# Designing a nanobody against a DUF5615 domain-containing protein

Target, a DUF5615 domain-containing protein from Rhizobium rhizogenes: MKLLVDECLSPQLAQRARDAGFGESSHVTWMNKAGWKDWELKGFILEGDWTFVTINSVDFRGPRSNPGSSGEYAGVDLHAGLICFNAPDGIRRDAQLEMLDAAIQIIEEHGGEIINMLIEVTLEDDGIEAQIFSLPPQELD

Starting nanobody and initial template, numbered sequentially along the chain: DVQLQASGGGSVQAGGSLRLSCVASQNLSDDWVLGWYRQVPGSQRERVALIKGSKTKYAGSVEGRFTISRDNAKNSIYLQMNNLKPEDSAVYYCRADESKVYWGQGTQVTVSS

The predicted pose of the binder on its target:
């Protein structure tokens, strides 16, 4: 598995993922994709089998109450996983690293890959919560 | 829980063919992601092929040589491996992904040059 970190998140997340055993992980700017439109980036993500990490959750996942109903992953039947960081305000770099660690923990518990899964990582006042869901949603998920 | 039983591994000369089978303990849904992975000792398990409904995806190193398929009546997943190369030698694992991930026990494939 290899993580691609979105432009608005720290490149240190890509190095953290490499250190955690995902040695091919990268950052959008390291791949010369900075400033790409979401639909262009989606094509690159899917063709390369990237697990994508983003803070622009709605643009990719759609509304949190109905994941996959819109956004770039709508209608995608087969993907290597999506990790959405959620916070009411911006996320400091240390918090981003902690949120990534929480996502990696779930990935490892899930057998080291999150095919057709969505990890929601939420920063709250009293900590970080991470949950995993099917994307596209399965019946009664 | 879903139990997966993999079989069909063996030894074959380069250029040869093998067919791997994986039988599930319950009916397979078209909504599940099913697949084959392989592992060489000391390396991470790598994805070989995936199937969901009629959609398939292959690792670049096996595309055109390997074909994943399913038979829902037999609760089975298959991997047809043609034109085998020594670098295809590994333990092959089937995977089913519904609410959580299930793995088969693995079947050894050895390709001699």
């Amino acid at each position: 598995m290899k993580l691609l970190v979105d432009e608005c998140l720290s490149p240190q997340l890509a190095q953290r993922a490499r250190d955690a055993g995902f040695g091919e992980s990268s950052h959008v700017t390291w791949m010369n994709k900075a400033g790409w439109k979401d639909w262009e980036l989606k094509g690159f993500i899917l063709e390369g089998d990237w697990t994508f990490v983003t803070i622009n959750s709605v643009d990719f996942r759609g509304p949190r109450s109905n994941p996959g109903s819109s956004g770039e992953y709508a209608g995608v039947d087969l993907h290597a996983g999506l990790i959405c960081f959620n916070a009411p305000d911006g996320i400091r770099r240390d918090a981003q690293l902690e949120m990534l660690d929480a996502a990696i923990q779930i990935i490892e518990e899930h057998g080291g890959e999150i095919i057709n899964m969505l990890i929601e990582v939420t920063l709250e006042d009293d900590g970080i919560e991470a949950q995993i869901f099917s994307l596209p949603p399965q019946e009664l998920d | 829980d879903v139990q997966l039983q993999a079989s069909g591994g063996g030894s074959v000369q380069a250029g040869g063919s093998l067919r791997l089978s994986c039988v599930a303990s319950q009916n397979l849904s078209d909504d599940w992601v099913l697949g084959w992975y392989r592992q060489v000792p000391g390396s991470q398990r790598e994805r070989v092929a995936l199937i969901k409904g009629s959609k398939t995806k292959y690792a670049g190193s096996v595309e055109g040589r390997f074909t994943i398929s399913r038979d829902n009546a037999k609760n089975s997943i298959y991997l047809q491996m043609n034109n085998l190369k020594p670098e295809d030698s590994a333990v092959y694992y089937c995977r089913a992904d519904e609410s959580k991930v299930y793995w088969g026990q693995g079947t050894q494939v050895t390709v001699s040059s």

All structures and binding effects described here are computed, not measured.

## V33L

The binder's V33, in CDR1, packs against the target's L78, I115 and N116. What does a slightly larger hydrophobic side chain do here?

Prediction: The variant underperforms in silico. No reliable binding pose emerges, which suggests that leucine's longer, differently branched shape fits poorly in the space valine occupies.

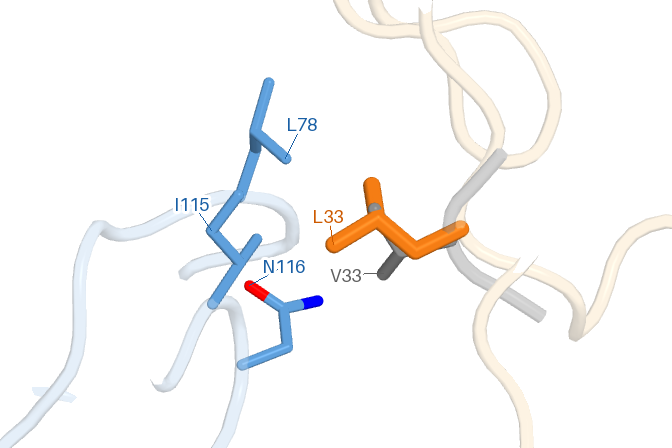
V33L beside target L78, I115 and N116, with the old side chain gray, the new one orange and target residues blue. Throughout, dashed lines are the polar contacts of just the one model drawn; some don't hold up in repeat predictions, and the text doesn't count them.

## D31E

The binder's D31, also in CDR1, has no consistent contact with the target. Does lengthening this acid matter?

Prediction: The modelled interface is essentially unchanged, and the template stays. Glutamate only grazes the target's Q138, probably too lightly to contribute.

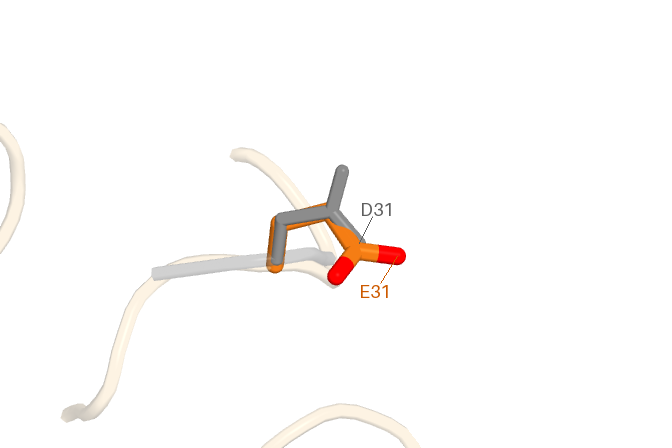
D31E, with no target residue near enough to draw.

## V33R

What happens when a long, positive arginine replaces the binder's V33 against target L78, I115 and N116?

Prediction: This replacement is expected to hurt. The nanobody finds no dependable pose, plausibly because a bulky, charged group is hard to accommodate on a largely nonpolar patch.

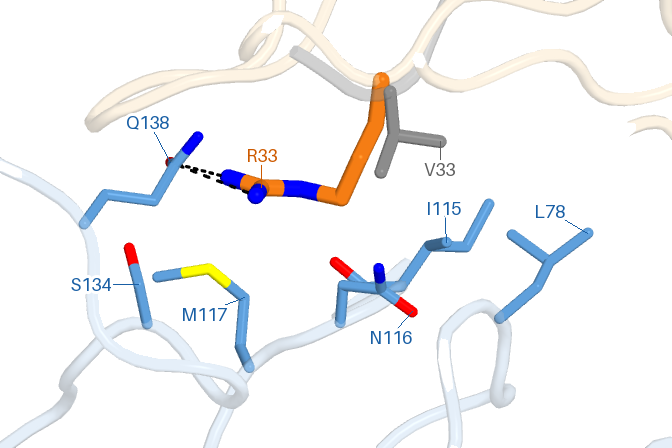
V33R with target L78, I115, N116, M117, S134 and Q138.

## K57T

In CDR2, the binder's K57 hydrogen-bonds to the backbone of target L46, forms a salt bridge with D49 and packs against L78. How does a short, neutral threonine compare?

Prediction: The two perform about equally in silico, so K57 remains. Threonine gives up the polar contacts but still rests on L78. Those bonds may add little net benefit, since water competes for their partners.

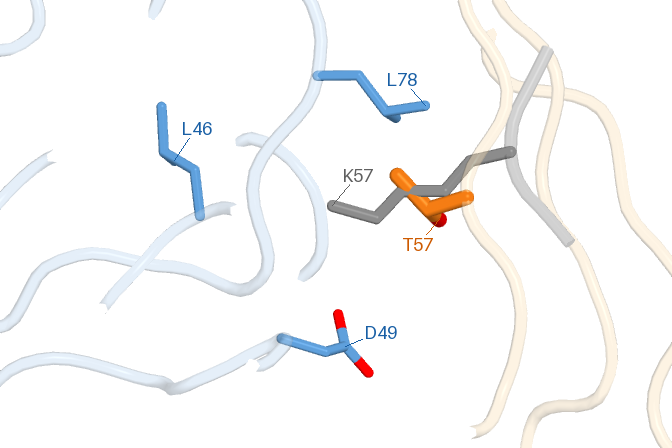
K57T with target L46, D49 and L78.

## D31I

Suppose the binder's D31, which lacks a steady target partner, becomes a hydrophobic isoleucine. What follows?

Prediction: The replacement is expected to be neutral and is not kept. Isoleucine packs against the target's L140, but that residue lies near the chain's end, where mobility may limit the value of a contact.

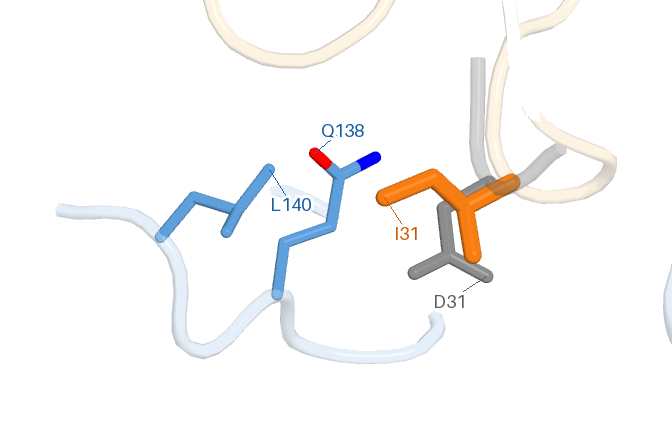
D31I with target Q138 and L140.

## V33E

How does a negative charge fare in place of the binder's V33, next to target L78, I115 and N116?

Prediction: The modelled interface deteriorates, leaving no trustworthy pose. A carboxylate would have to shed water to sit here, and the nonpolar neighbors probably offer little in return.

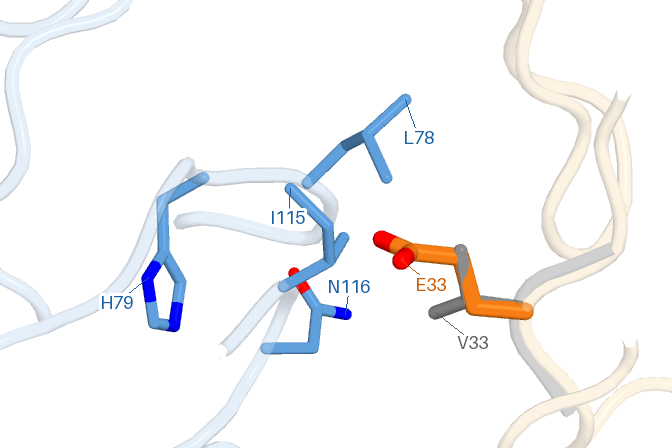
V33E laid onto the template's pose, with target L78, H79, I115 and N116.

## K52G

The binder's K52, in CDR2, donates a hydrogen bond to the backbone of target D77. What is the effect of removing its side chain?

Prediction: Glycine underperforms lysine in silico, and the pose becomes uncertain. Losing the bond may contribute, but glycine could also loosen CDR2, and this variant cannot separate the two effects.

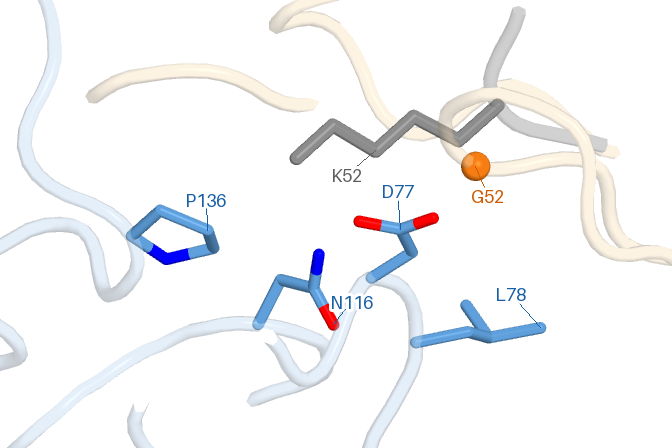
K52G with target D77, L78, N116 and P136.

## V101T

In CDR3, the binder's V101 leans on the target's H110. Threonine has a similar shape but carries a hydroxyl. Does the difference register?

Prediction: The variant roughly matches the template in silico, and valine stays. Threonine makes no lasting target contact, so the packing on H110 seems to count for little in this template.

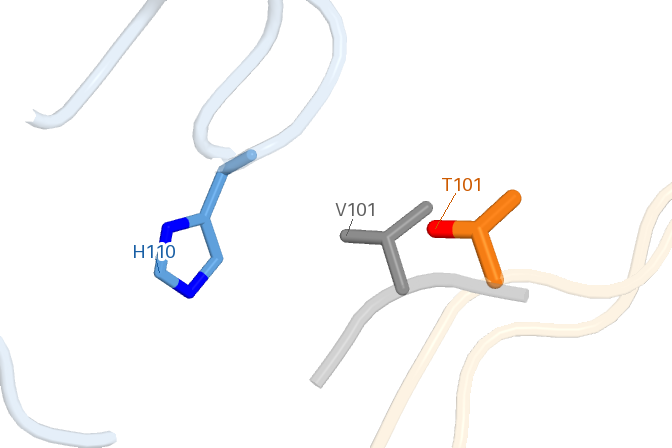
V101T with target H110.

## L50K

The binder's L50, in CDR2, lies against the target's L78 and I115. What does lysine do in its place?

Prediction: Lysine is expected to hurt, and no convincing pose is found. Although the target's acidic D49 is nearby, placing a charge against hydrophobic side chains likely costs more than any attraction repays.

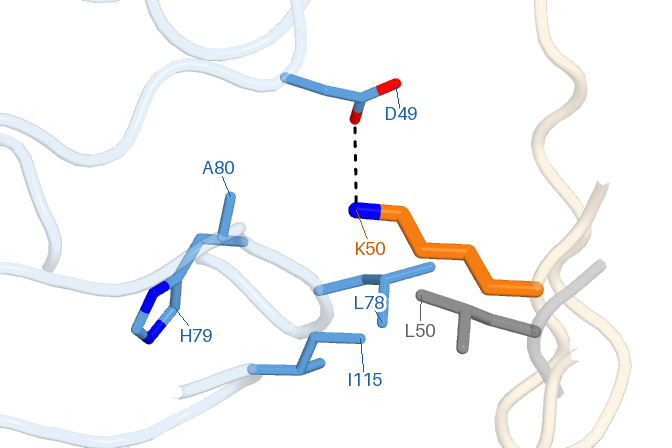
L50K with target D49, L78, H79, A80 and I115.

## L50E

And if the binder's L50 presents the opposite charge, a glutamate, to target L78 and I115?

Prediction: This variant also underperforms in silico, again without a settled pose. With both signs disfavored, the position probably needs nonpolar packing.

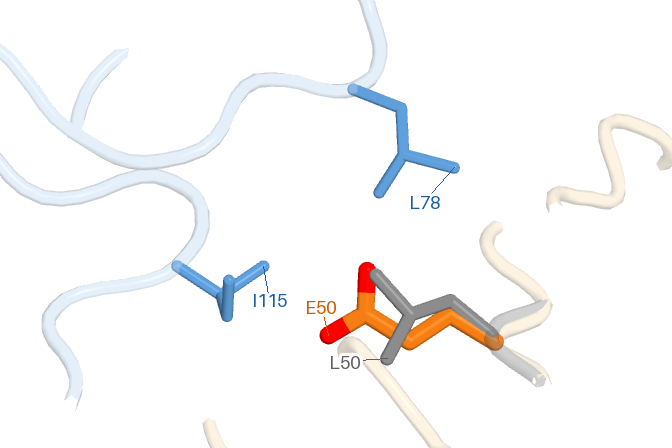
L50E laid onto the template's pose, with target L78 and I115.

## V33S

Serine is small, polar and uncharged. How does it serve where the binder's V33 meets target L78, I115 and N116?

Prediction: The modelled interface deteriorates, and the nanobody has no well-defined placement. Serine likely supplies too little nonpolar surface. Together with the leucine, arginine and glutamate variants, this points to a need for valine's compact shape as well as its hydrophobicity.

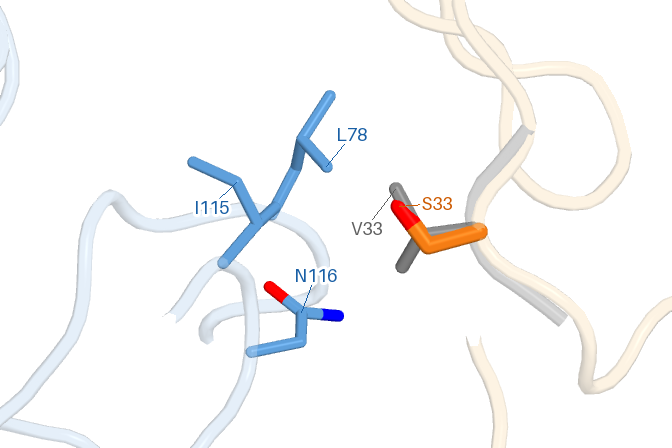
V33S laid onto the template's pose, with target L78, I115 and N116.

## R95L

At the base of CDR3, the binder's R95 hydrogen-bonds to the backbone of target E113. What comes of exchanging it for a shorter, nonpolar leucine?

Prediction: The variant outperforms the template by a wide margin in silico and becomes the new template. Leucine itself only brushes the target's I115, but the pose shifts. In the binder's framework, Y37 now packs against target I115, while Q44 bonds to the backbone of target M1 and packs against F22. The hydrogen bonds from binder Y37 to target E113 and from binder K52 to target D77 disappear.

The likely explanation is that removing a long, charged side chain lets the nanobody settle better around I115. A replacement can matter more for what it allows its neighbors to do than for what it touches.

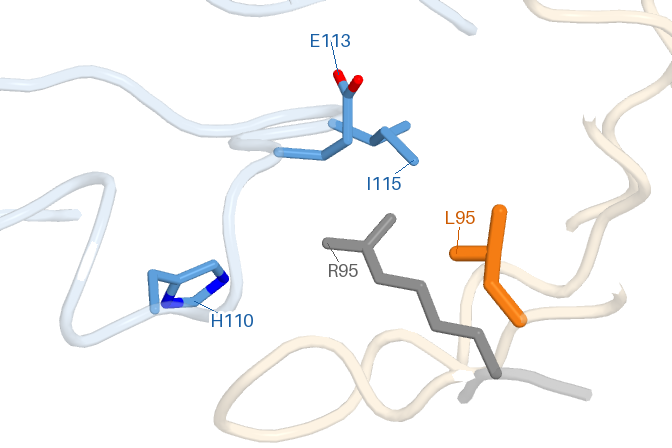
R95L with target H110, E113 and I115.

## K55G

In the template carrying L95, the binder's K55, in CDR2, packs against the target's D77 and forms a salt bridge with it. What happens with glycine here?

Prediction: The replacement is expected to hurt, so K55 is retained. Glycine makes only a faint contact with target L78. The loss of both charge pairing and packing at D77 probably accounts for the decline, though added loop flexibility may contribute.

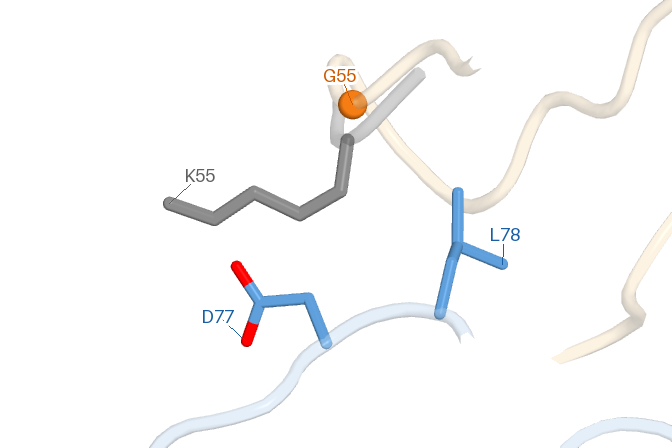
K55G with target D77 and L78.

## L50F

Phenylalanine keeps the binder's position 50 hydrophobic but enlarges it. How does a ring compare with L50 against target L78 and I115?

Prediction: The modelled interface deteriorates sharply, and leucine stays. Phenylalanine still packs against both residues, while binder Y37 gains a hydrogen bond to target E113 and binder K57 a salt bridge with target D49. These contacts do not explain the drop. One possibility is that the rigid ring prevents a close fit, making shape as important here as the absence of charge.

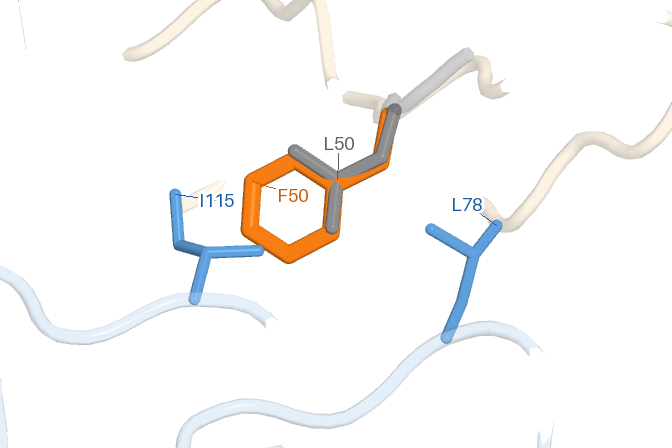
L50F with target L78 and I115.

## E98M

The binder's E98, in CDR3, has no regular contact with the target. Does a flexible, nonpolar methionine change anything?

Prediction: The variant is about level with the template in silico and is not carried forward. Methionine just skims the target's M117, suggesting that this position lies at the margin of the interface.

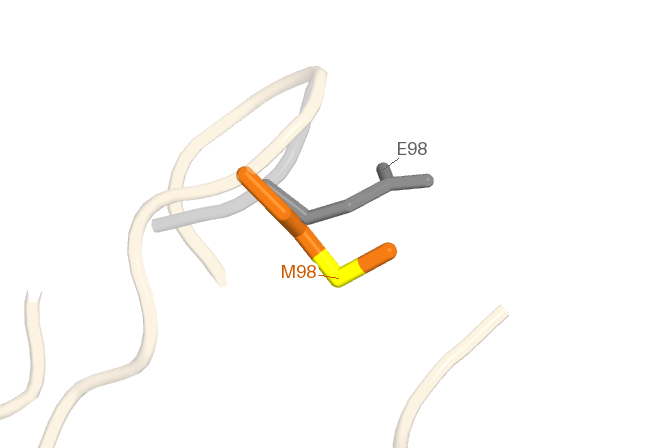
E98M, with no target residue near enough to draw.

## D97S

The binder's D97, in CDR3, lightly touches the target's H110, I115 and M117. What does a smaller, neutral serine do?

Prediction: The modelled interface improves, and the template now carries S97 alongside L95. Serine retains only a slight contact with I115, so new contacts do not explain the gain. Perhaps aspartate holds its charge near nonpolar residues without reaching a good partner, and serine relieves that cost.

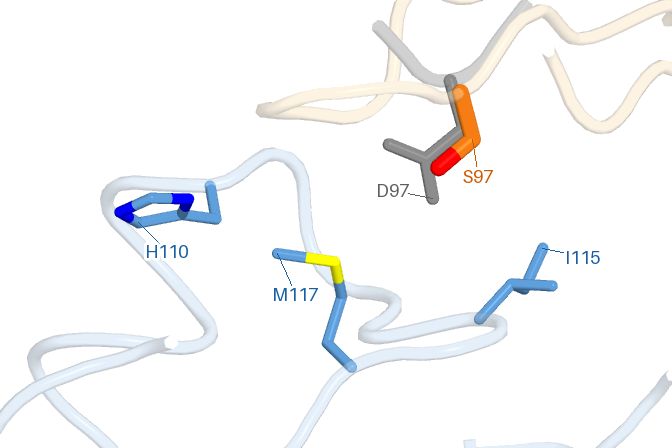
D97S with target H110, I115 and M117.

## S97E

The binder's S97 makes only glancing contact with target I115. How does glutamate, an acid one methylene longer than the original aspartate, fare here?

Prediction: Glutamate outperforms serine in silico and is kept. It hydrogen-bonds to the target's H110 and to the backbone of I115, and packs against H110, I115 and M117. Elsewhere, binder L95 gains packing on target E113 and binder V101 on target H110, while binder V33 loses its packing on target L78 and N116.

Negative charge alone is therefore unlikely to be aspartate's drawback. Glutamate's extra reach seems to let its carboxylate find partners while its carbon chain lies along the nonpolar surface.

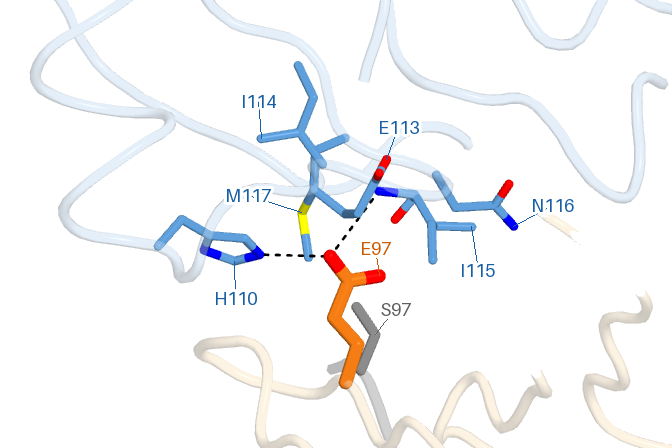
S97E with target H110, E113, I114, I115, N116 and M117.

## The resulting design

The best design carries R95L and D97E, the latter reached by way of serine. It far outperforms the starting nanobody in silico, and its interface is predicted with confidence.

Final sequence: DVQLQASGGGSVQAGGSLRLSCVASQNLSDDWVLGWYRQVPGSQRERVALIKGSKTKYAGSVEGRFTISRDNAKNSIYLQMNNLKPEDSAVYYCLAEESKVYWGQGTQVTVSS

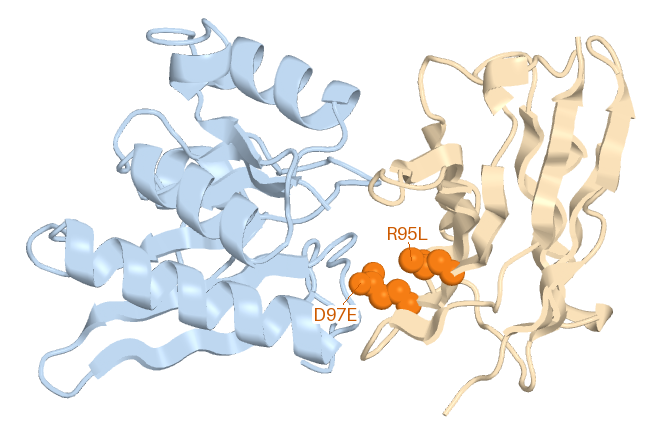
The whole final complex, with the target pale blue, the binder pale orange and side chains that differ from the start as orange spheres.

## What this target wants from a binder

The predictions favor a closely fitted nonpolar center around the target's I115 and L78. Binder V33, Y37, L50 and L95 all pack against I115, and L50 also covers L78. Valine is preferred at 33 and leucine at 50, while leucine in place of arginine at 95 gives the largest predicted gain.

Around that center, the predictions favor polar side chains long enough to reach a partner: glutamate at binder position 97 for target H110 and the I115 backbone, and lysine at 55 for target D77. The binder's framework also takes part, with Q44 bonding to the backbone of target M1, G23 and E24, R47 pairing with target D49, and W103 contacting target G111 and E113, though no variant tests these. Binder positions 31, 57, 98 and 101 tolerate the replacements tried.

The predictions argue against charge or extra bulk at binder positions 33 and 50, serine at 33, glycine at 52 or 55, arginine at 95 and the shorter acid at 97.